# Designing a nanobody against an ArsR-type helix-turn-helix domain

The target is an HTH arsR-type domain-containing protein from Gemmataceae; the chain shown may be one domain of it. Proteins of this family are typically DNA-binding transcription regulators.

Target sequence: MKTMAPARSKKSAPAPVEATPVEPAVSEASFKRLIEIFKSLADRSRLKILTMLSRQGEMHVSAICEELDQSQPAVSHHLTQLRNAGLVDFRRDGKFNYYRLDSVLVAQLLEEFFPDAKTAQQRVSFGDLELSFKRR

The binder is a nanobody, a single antibody domain that makes its contacts mainly through three loops, CDR1 to CDR3. Residues are numbered sequentially along each chain.

Starting design: QVQLVEYGGGSVQAGGYLRLSCVASGSSISSYIMGWYRQAPGKERELVASILSFGLTNYADSVKGRFTISRDNAKNTVYLQMNSLKPEDTAVYYCAAKESRFTPVGYWGQGTQVTVSS

Predicted complex (target, then binder):
Amino acid sequence: MKTMAPARSKKSAPAPVEATPVEPAVSEASFKRLIEIFKSLADRSRLKILTMLSRQGEMHVSAICEELDQSQPAVSHHLTQLRNAGLVDFRRDGKFNYYRLDSVLVAQLLEEFFPDAKTAQQRVSFGDLELSFKRR
Amino acid sequence: QVQLVEYGGGSVQAGGYLRLSCVASGSSISSYIMGWYRQAPGKERELVASILSFGLTNYADSVKGRFTISRDNAKNTVYLQMNSLKPEDTAVYYCAAKESRFTPVGYWGQGTQVTVSS
């Protein structure tokens, strides 16, 4: 049990590998925002809302209620949580609010986590998967 | 109804600094997108900085790295810290509140003059 740190000696005495420069730190605020996004996404109803808004562009709360078969207070609560996470916002038409996806936070986070997003084509390796995004 | 009152304007020499405050009353600003606009004589009002309800900020290119917007929802107040001021920053500065990213500005302050001399 003695040599749990045996590498301190000569087998681990390599030429110092020049450390890869640490990427500029993603801000603590950006990590917090990303965490809030994931917390908001961890709900079946909110995922369905995002999927519907992605397909339809925008929806009034009553239409969302019909599609989810949920009460307006429950849907309004979900929309508030999605809005606080920066994923949706609304436009007003008379006294009606129409909700739609809001890409501003997501776009800003992607640029911070992947600094060359200016090309509008980014790729992230996840094991043998590759994720890509672009801004239209 | 939200009423907005700006404070902290004045005259400074180039390279100086000012801190503007916008105190809101009537309703909490916690759900509002808050912004600072400015208008120089003979020019259109332009966005200087904005801060969303969850804290995301945006700046005009001409002020990036020099100006900082912040909010204190407990005090119902928005701030603009203006550093490294230039004569080109001379303008009336207005506080503004938007209900949503997709709505127009709903409320304006009366404005505060900022003058930067060479």

No experiment stands behind these notes: the structures and the effects on binding are all computed.

In the starting model, CDR2 and CDR3 do most of the work. The target offers them a strand surface (D89 to R92, R100 and L101), neighboring loop residues such as G86 and D102, and helix residues such as R33, R83 and L105. This surface is rich in arginine, with acidic D89 and D102 set among the positive charges. From CDR2, binder F54 and L56 lie against L105, while the backbone of G55 hydrogen-bonds to R33. From CDR3, E99 forms a salt bridge with R92, R101 forms one with D102, S100 hydrogen-bonds to D89, and F102 spreads across D89, F90, R91, R100 and D102.

Each mutant below is built on the parent, meaning the best design so far.

## 1. S to T at position 31, L to R at position 52, T to I at position 103

This mutant changes one residue in each CDR of the starting design. The predicted effect is positive, and all three mutations carry forward into the new parent. In CDR1, S31 has only slight contact with target R83, whereas T31 makes a backbone hydrogen bond to it. In CDR2, L52 hardly meets V104, while R52 forms a salt bridge with D102. In CDR3, T103 touches F90, and I103 touches both F90 and R91. Opposite charges probably favor R52 beside D102, but the three mutations arrive together, so none can be credited alone.

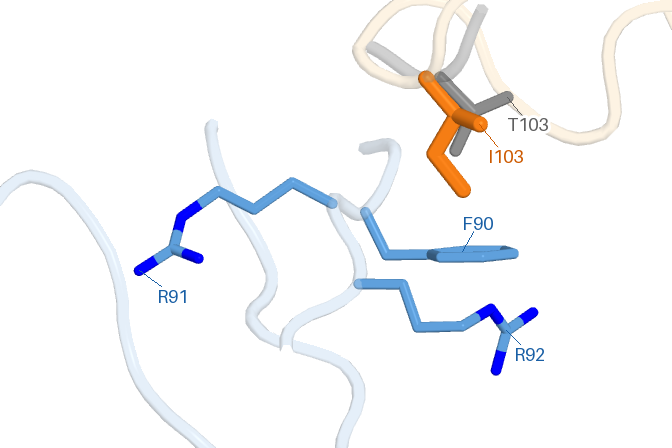
T to I at position 103, with the old side chain in gray, the new one in orange and target residues F90, R91 and R92 in blue. Here and below, any dashes link polar atoms that lie close in one sampled model; some don't hold up in repeat predictions, and the text doesn't count them.

## 2. R to D at position 101

The mutation falls in the middle of CDR3. This mutant is expected to be a far weaker binder, so the parent stays. R101 forms a salt bridge with target D102, lies against D89, D102 and V104, and makes a backbone hydrogen bond to D89. For D101 the model settles on no dependable pose, so its contacts cannot be read. A likely reason is charge: an acid here would face two target acids, D89 and D102.

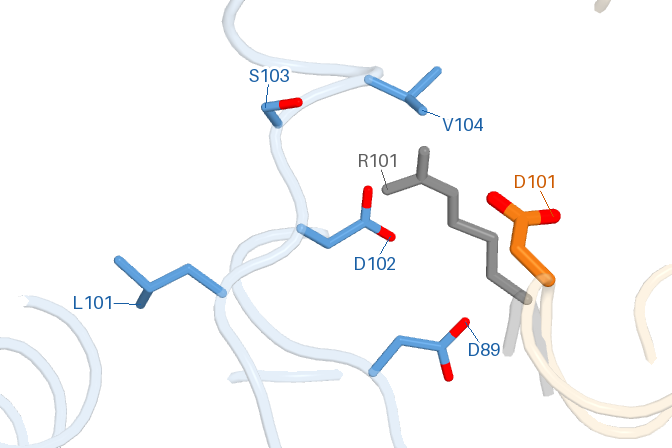
R to D at position 101, shown with target residues D89, L101, D102, S103 and V104.

## 3. R to N at position 101

The same CDR3 position now receives a neutral side chain. The mutant is predicted to bind more tightly than the parent, and N101 carries forward. The backbone hydrogen bond to D89 survives. The salt bridge with D102 gives way to a hydrogen bond with the same residue, and contact with V104 disappears. Nearby, F102 now also touches L101 and D102. Perhaps N101 suits the site because it is polar without adding a second positive charge next to binder R52, which already pairs with D102.

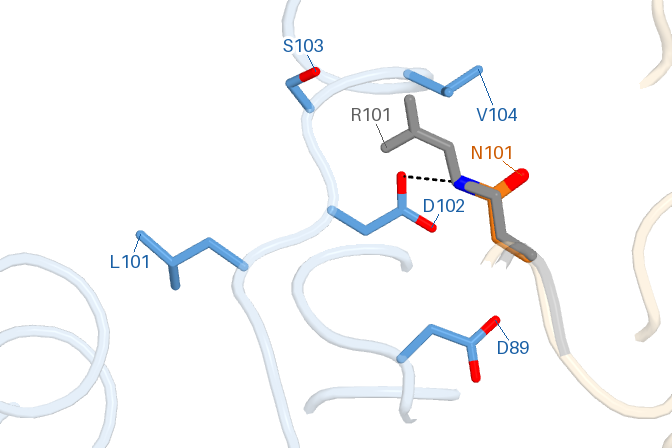
R to N at position 101, shown with target residues D89, L101, D102, S103 and V104.

## 4. G to Y at position 55

Here the smallest residue in CDR2 becomes a large aromatic one. The predicted effect is strongly negative, and the parent is unchanged. G55 has no side chain and meets the target through a backbone hydrogen bond to R33. With Y55 the model finds no placement it can trust. The bulk of tyrosine may simply not fit where glycine sits.

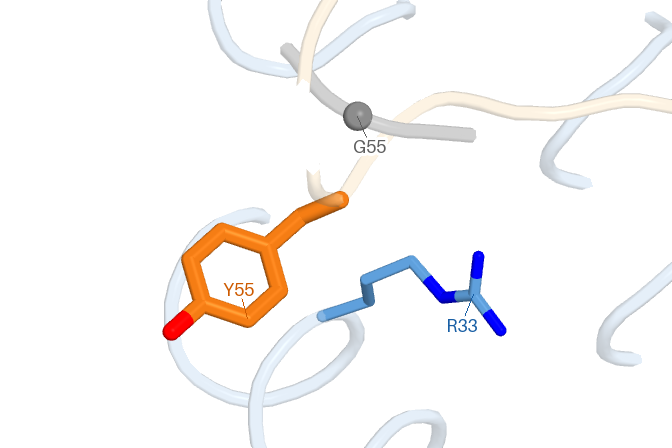
G to Y at position 55, shown with target residue R33.

## 5. R to E at position 52, S to T at position 100, F to E at position 102

One CDR2 mutation is joined by two in CDR3. Expect a far weaker binder, according to the model; the parent is kept. In that parent, R52 pairs with D102, S100 hydrogen-bonds to D89 and to the backbone of F90, and F102 covers D89, F90, R91, R100, L101 and D102. No reliable pose emerges for the mutant. E52 would set an acid near D102, a plausible source of repulsion, yet the separate shares of the three mutations, including the milder S to T, remain unknown.

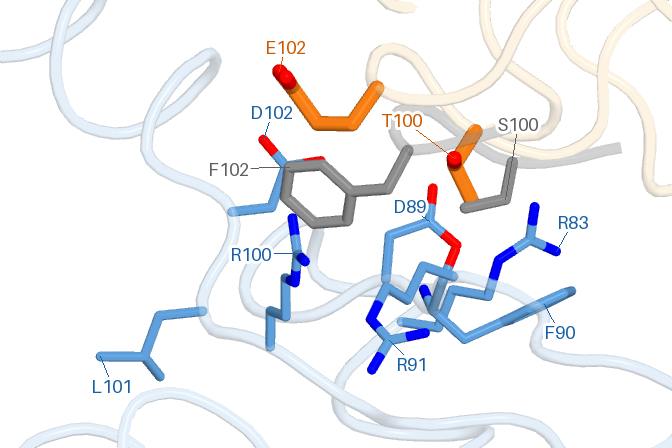
F to E at position 102 and S to T at position 100, with the mutant laid onto the earlier design's pose, beside target residues R83, D89, F90, R91, R100, L101 and D102.

## 6. F to W at position 102

This single mutation in CDR3 exchanges one aromatic side chain for a larger one. The mutant is predicted to bind much more weakly, and the parent stays. F102 has the broadest set of contacts in the interface, reaching six target residues from D89 to D102. W102 yields no pose worth reading. Since aromatic character is retained, the extra size of tryptophan is the likelier problem.

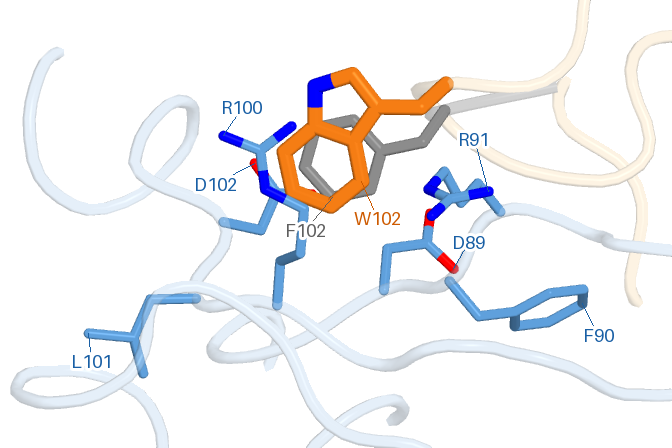
F to W at position 102, shown with target residues D89, F90, R91, R100, L101 and D102.

## 7. R to H at position 52, G to Q at position 55, I to L at position 103

Two CDR2 mutations come with one in CDR3. The predicted effect is negative, though less severe than for the previous mutant, and the parent holds. R52 loses its salt bridge with D102, as H52 finds no lasting contact. Q55 keeps the backbone hydrogen bond to R33. L103 touches R91 and R92 but no longer F90. The lost charge pair may contribute, but the mutant cannot divide the blame.

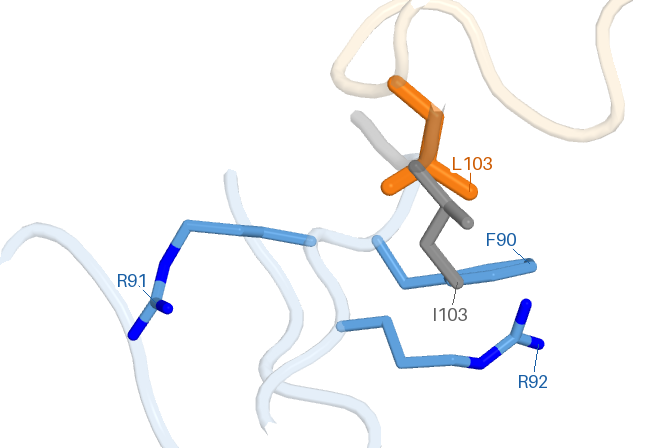
I to L at position 103, shown with target residues F90, R91 and R92.

## 8. S to N at position 53

This mutation is in CDR2, beside R52. It is expected to give a stronger binder, so N53 joins the parent. S53 makes only faint contact with target R83, while N53 hydrogen-bonds to N84. F54 regains contact with L105 but gives up a backbone hydrogen bond to R33. The longer, polar side chain of asparagine probably reaches a partner that serine cannot.

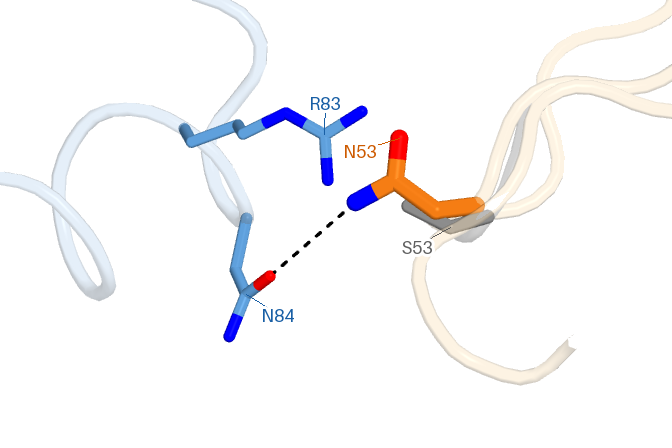
S to N at position 53, shown with target residues R83 and N84.

## 9. L to R at position 56

At the end of the CDR2 contact region, a greasy side chain becomes a charged one. The mutant is predicted to bind far more weakly, and the parent remains. L56 rests against target R33 and L105; with R56, no pose is convincing. Arginine would bring positive charge close to R33 and lose the match with the oily L105, which plausibly explains the result.

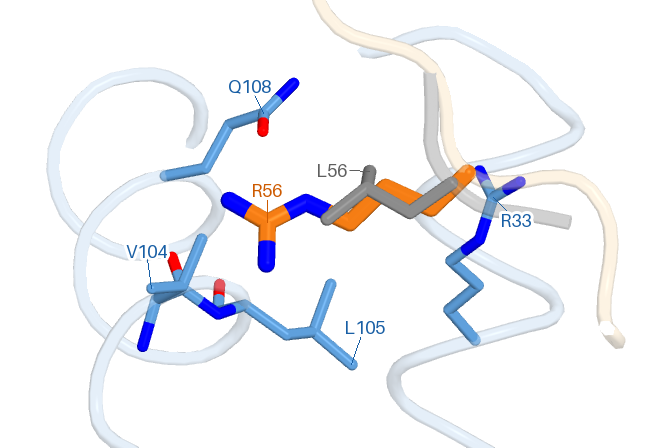
L to R at position 56, with the mutant laid onto the earlier design's pose, beside target residues R33, V104, L105 and Q108.

## 10. N to H at position 53, F to Y at position 102, I to D at position 103

One mutation is in CDR2 and two are adjacent in CDR3. The predicted effect is strongly negative, leaving the parent in place. New hydrogen bonds do appear: H53 to the backbone of R83, Y102 to the backbone of L101, and D103 to the backbone of R92. Against these, N53 loses N84, I103 loses F90 and R91, S100 loses its bond to D89, and N101 loses D102. New polar contacts apparently do not repay what is lost, although the mutant cannot say which mutation costs most.

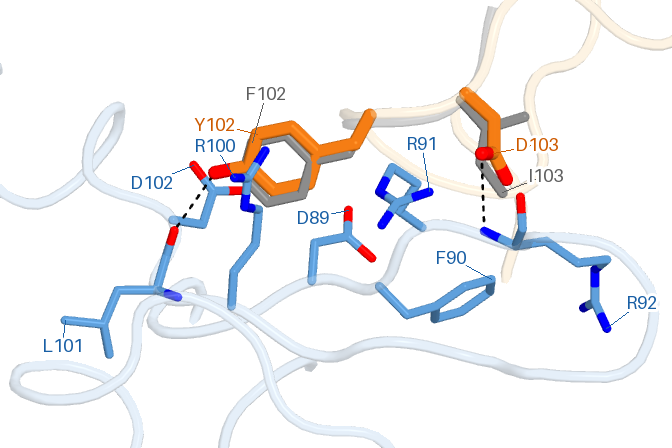
F to Y at position 102 and I to D at position 103, shown with target residues D89, F90, R91, R92, R100, L101 and D102.

## 11. F to Y at position 102

Now the tyrosine mutation in CDR3 stands alone. It is expected to make a much weaker binder, and the parent is retained. Y102 still touches D89, R91 and R100 but lets go of F90 and D102. Its neighbor N101 also loses its side-chain contacts with D89 and D102. Tyrosine differs from phenylalanine by one hydroxyl, so this site seems intolerant of even a small polar addition.

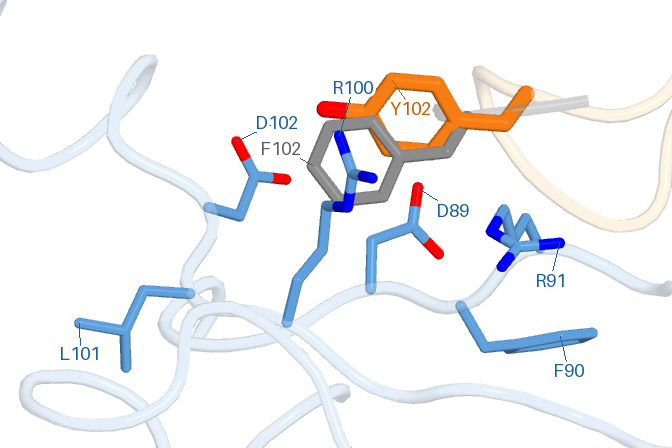
F to Y at position 102, shown with target residues D89, F90, R91, R100, L101 and D102.

## 12. I to Y at position 103

This mutation puts an aromatic residue next to F102 in CDR3. The mutant is predicted to bind far more weakly; the parent does not change. I103 lies on F90 and R91, whereas Y103 shifts to R91 and R92 and hydrogen-bonds to the backbone of R92. S100 loses its hydrogen bond to D89. The larger side chain may be unable to keep the contact with F90.

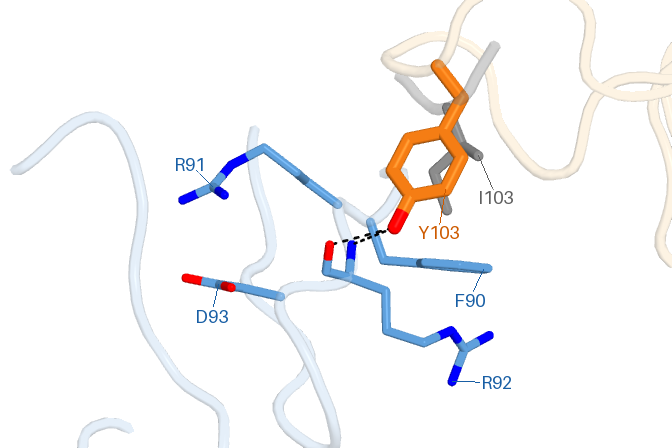
I to Y at position 103, shown with target residues F90, R91, R92 and D93.

## 13. R to N at position 52

Position 52 in CDR2 is now tested by itself. The predicted effect is strongly negative, so R52 stays in the parent. N52 has no lasting target contact, and the salt bridge with D102 is gone. The hydrogen bonds from N53 to N84 and from the G55 backbone to R33 vanish too. Asparagine is polar but uncharged, which suggests that the positive charge matters here.

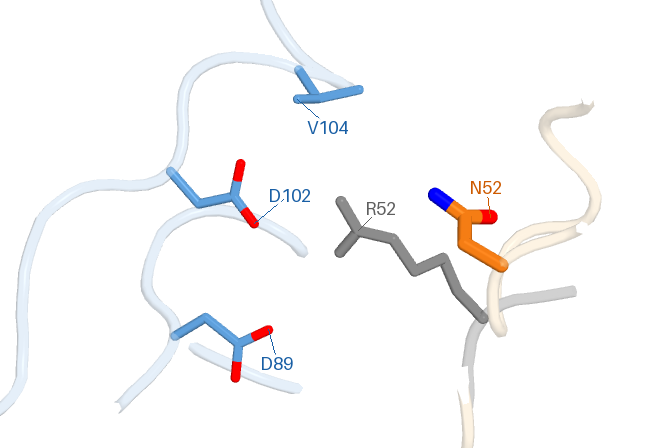
R to N at position 52, shown with target residues D89, D102 and V104.

## 14. I to W at position 103

Another aromatic residue enters position 103 in CDR3. This is expected to be a weaker binder, by a smaller margin than the tyrosine mutant, and the parent stands. W103 contacts R91 and R92 but not F90, and N101 no longer lies against D102. As with tyrosine, excess size is a reasonable suspect.

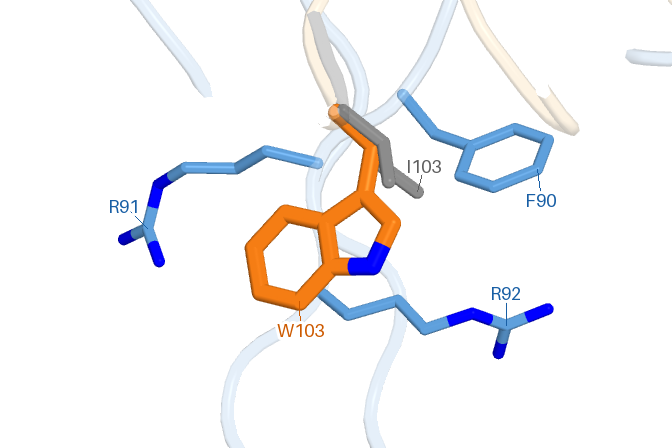
I to W at position 103, shown with target residues F90, R91 and R92.

## 15. S to T at position 28, N to S at position 53, N to R at position 101

The mutations span all three CDRs, and two of them restore residues from the starting design. The mutant is predicted to bind far more weakly, and the parent keeps its place. Position 28 has no steady target contact before or after. S53 loses the hydrogen bond to N84, while R101 regains a salt bridge with D102. The result agrees with mutants 3 and 8, where N was favored at each position, but the contacts alone do not explain so large a drop.

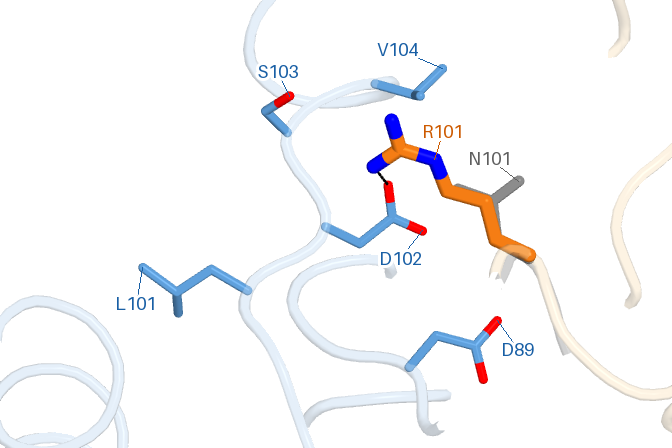
N to R at position 101, shown with target residues D89, L101, D102, S103 and V104.

## 16. S to F at position 100

A small polar residue in CDR3 becomes a large aromatic one. The predicted effect is strongly negative, and the parent is kept. S100 hydrogen-bonds to D89 and to the backbone of F90; F100 produces no trustworthy pose. Phenylalanine is bulkier and cannot make those side-chain hydrogen bonds.

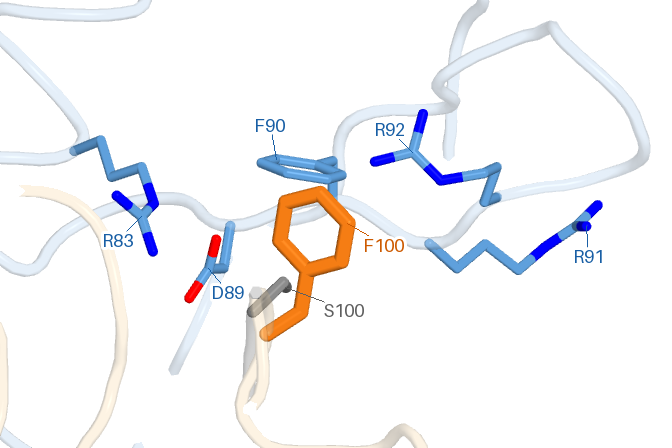
S to F at position 100, with the mutant laid onto the earlier design's pose, beside target residues R83, D89, F90, R91 and R92.

## The best design and what the target wants

The best design is the parent left by mutant 8. It carries T31, R52, N53, N101 and I103, and is predicted to bind far more tightly than the starting design.

Final design: QVQLVEYGGGSVQAGGYLRLSCVASGSSISTYIMGWYRQAPGKERELVASIRNFGLTNYADSVKGRFTISRDNAKNTVYLQMNSLKPEDTAVYYCAAKESNFIPVGYWGQGTQVTVSS

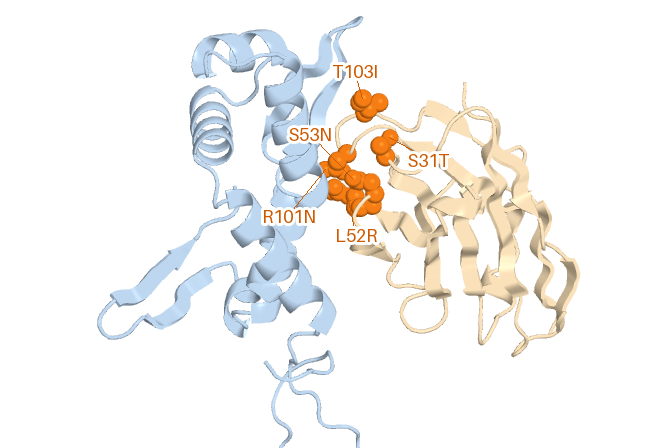
The whole final complex, with the target in pale blue, the binder in pale orange and the side chains that differ from the start as orange spheres.

The predictions favor a binder that answers this surface's charges while keeping its close contacts uncluttered. At position 52, they favor a positive side chain to pair with target D102; neutral N fails alone, and H and E fail in company. At 101, neutral, polar N is preferred to R, and acidic D is heavily disfavored. At 53, N is favored over S for its link to N84.

Position 102 wants phenylalanine itself: Y and W each fail alone. Position 103 favors compact, greasy I, since Y and W lose F90 and are disfavored; L and D also lose it, but only in mixed mutants. Position 100 favors small, polar S over F, with T unresolved. In CDR2, keep L at 56 rather than R, and G at 55 rather than Y; Q at 55 was never isolated. T31 looks useful but is likewise unproven alone. F54 and E99 contact the target throughout the final interface, yet neither was varied, so their importance is only inferred.

Above all, the predictions advise against placing acids near D89 and D102, adding positive charge near R33, or forcing bulk into positions 55, 100, 102 and 103.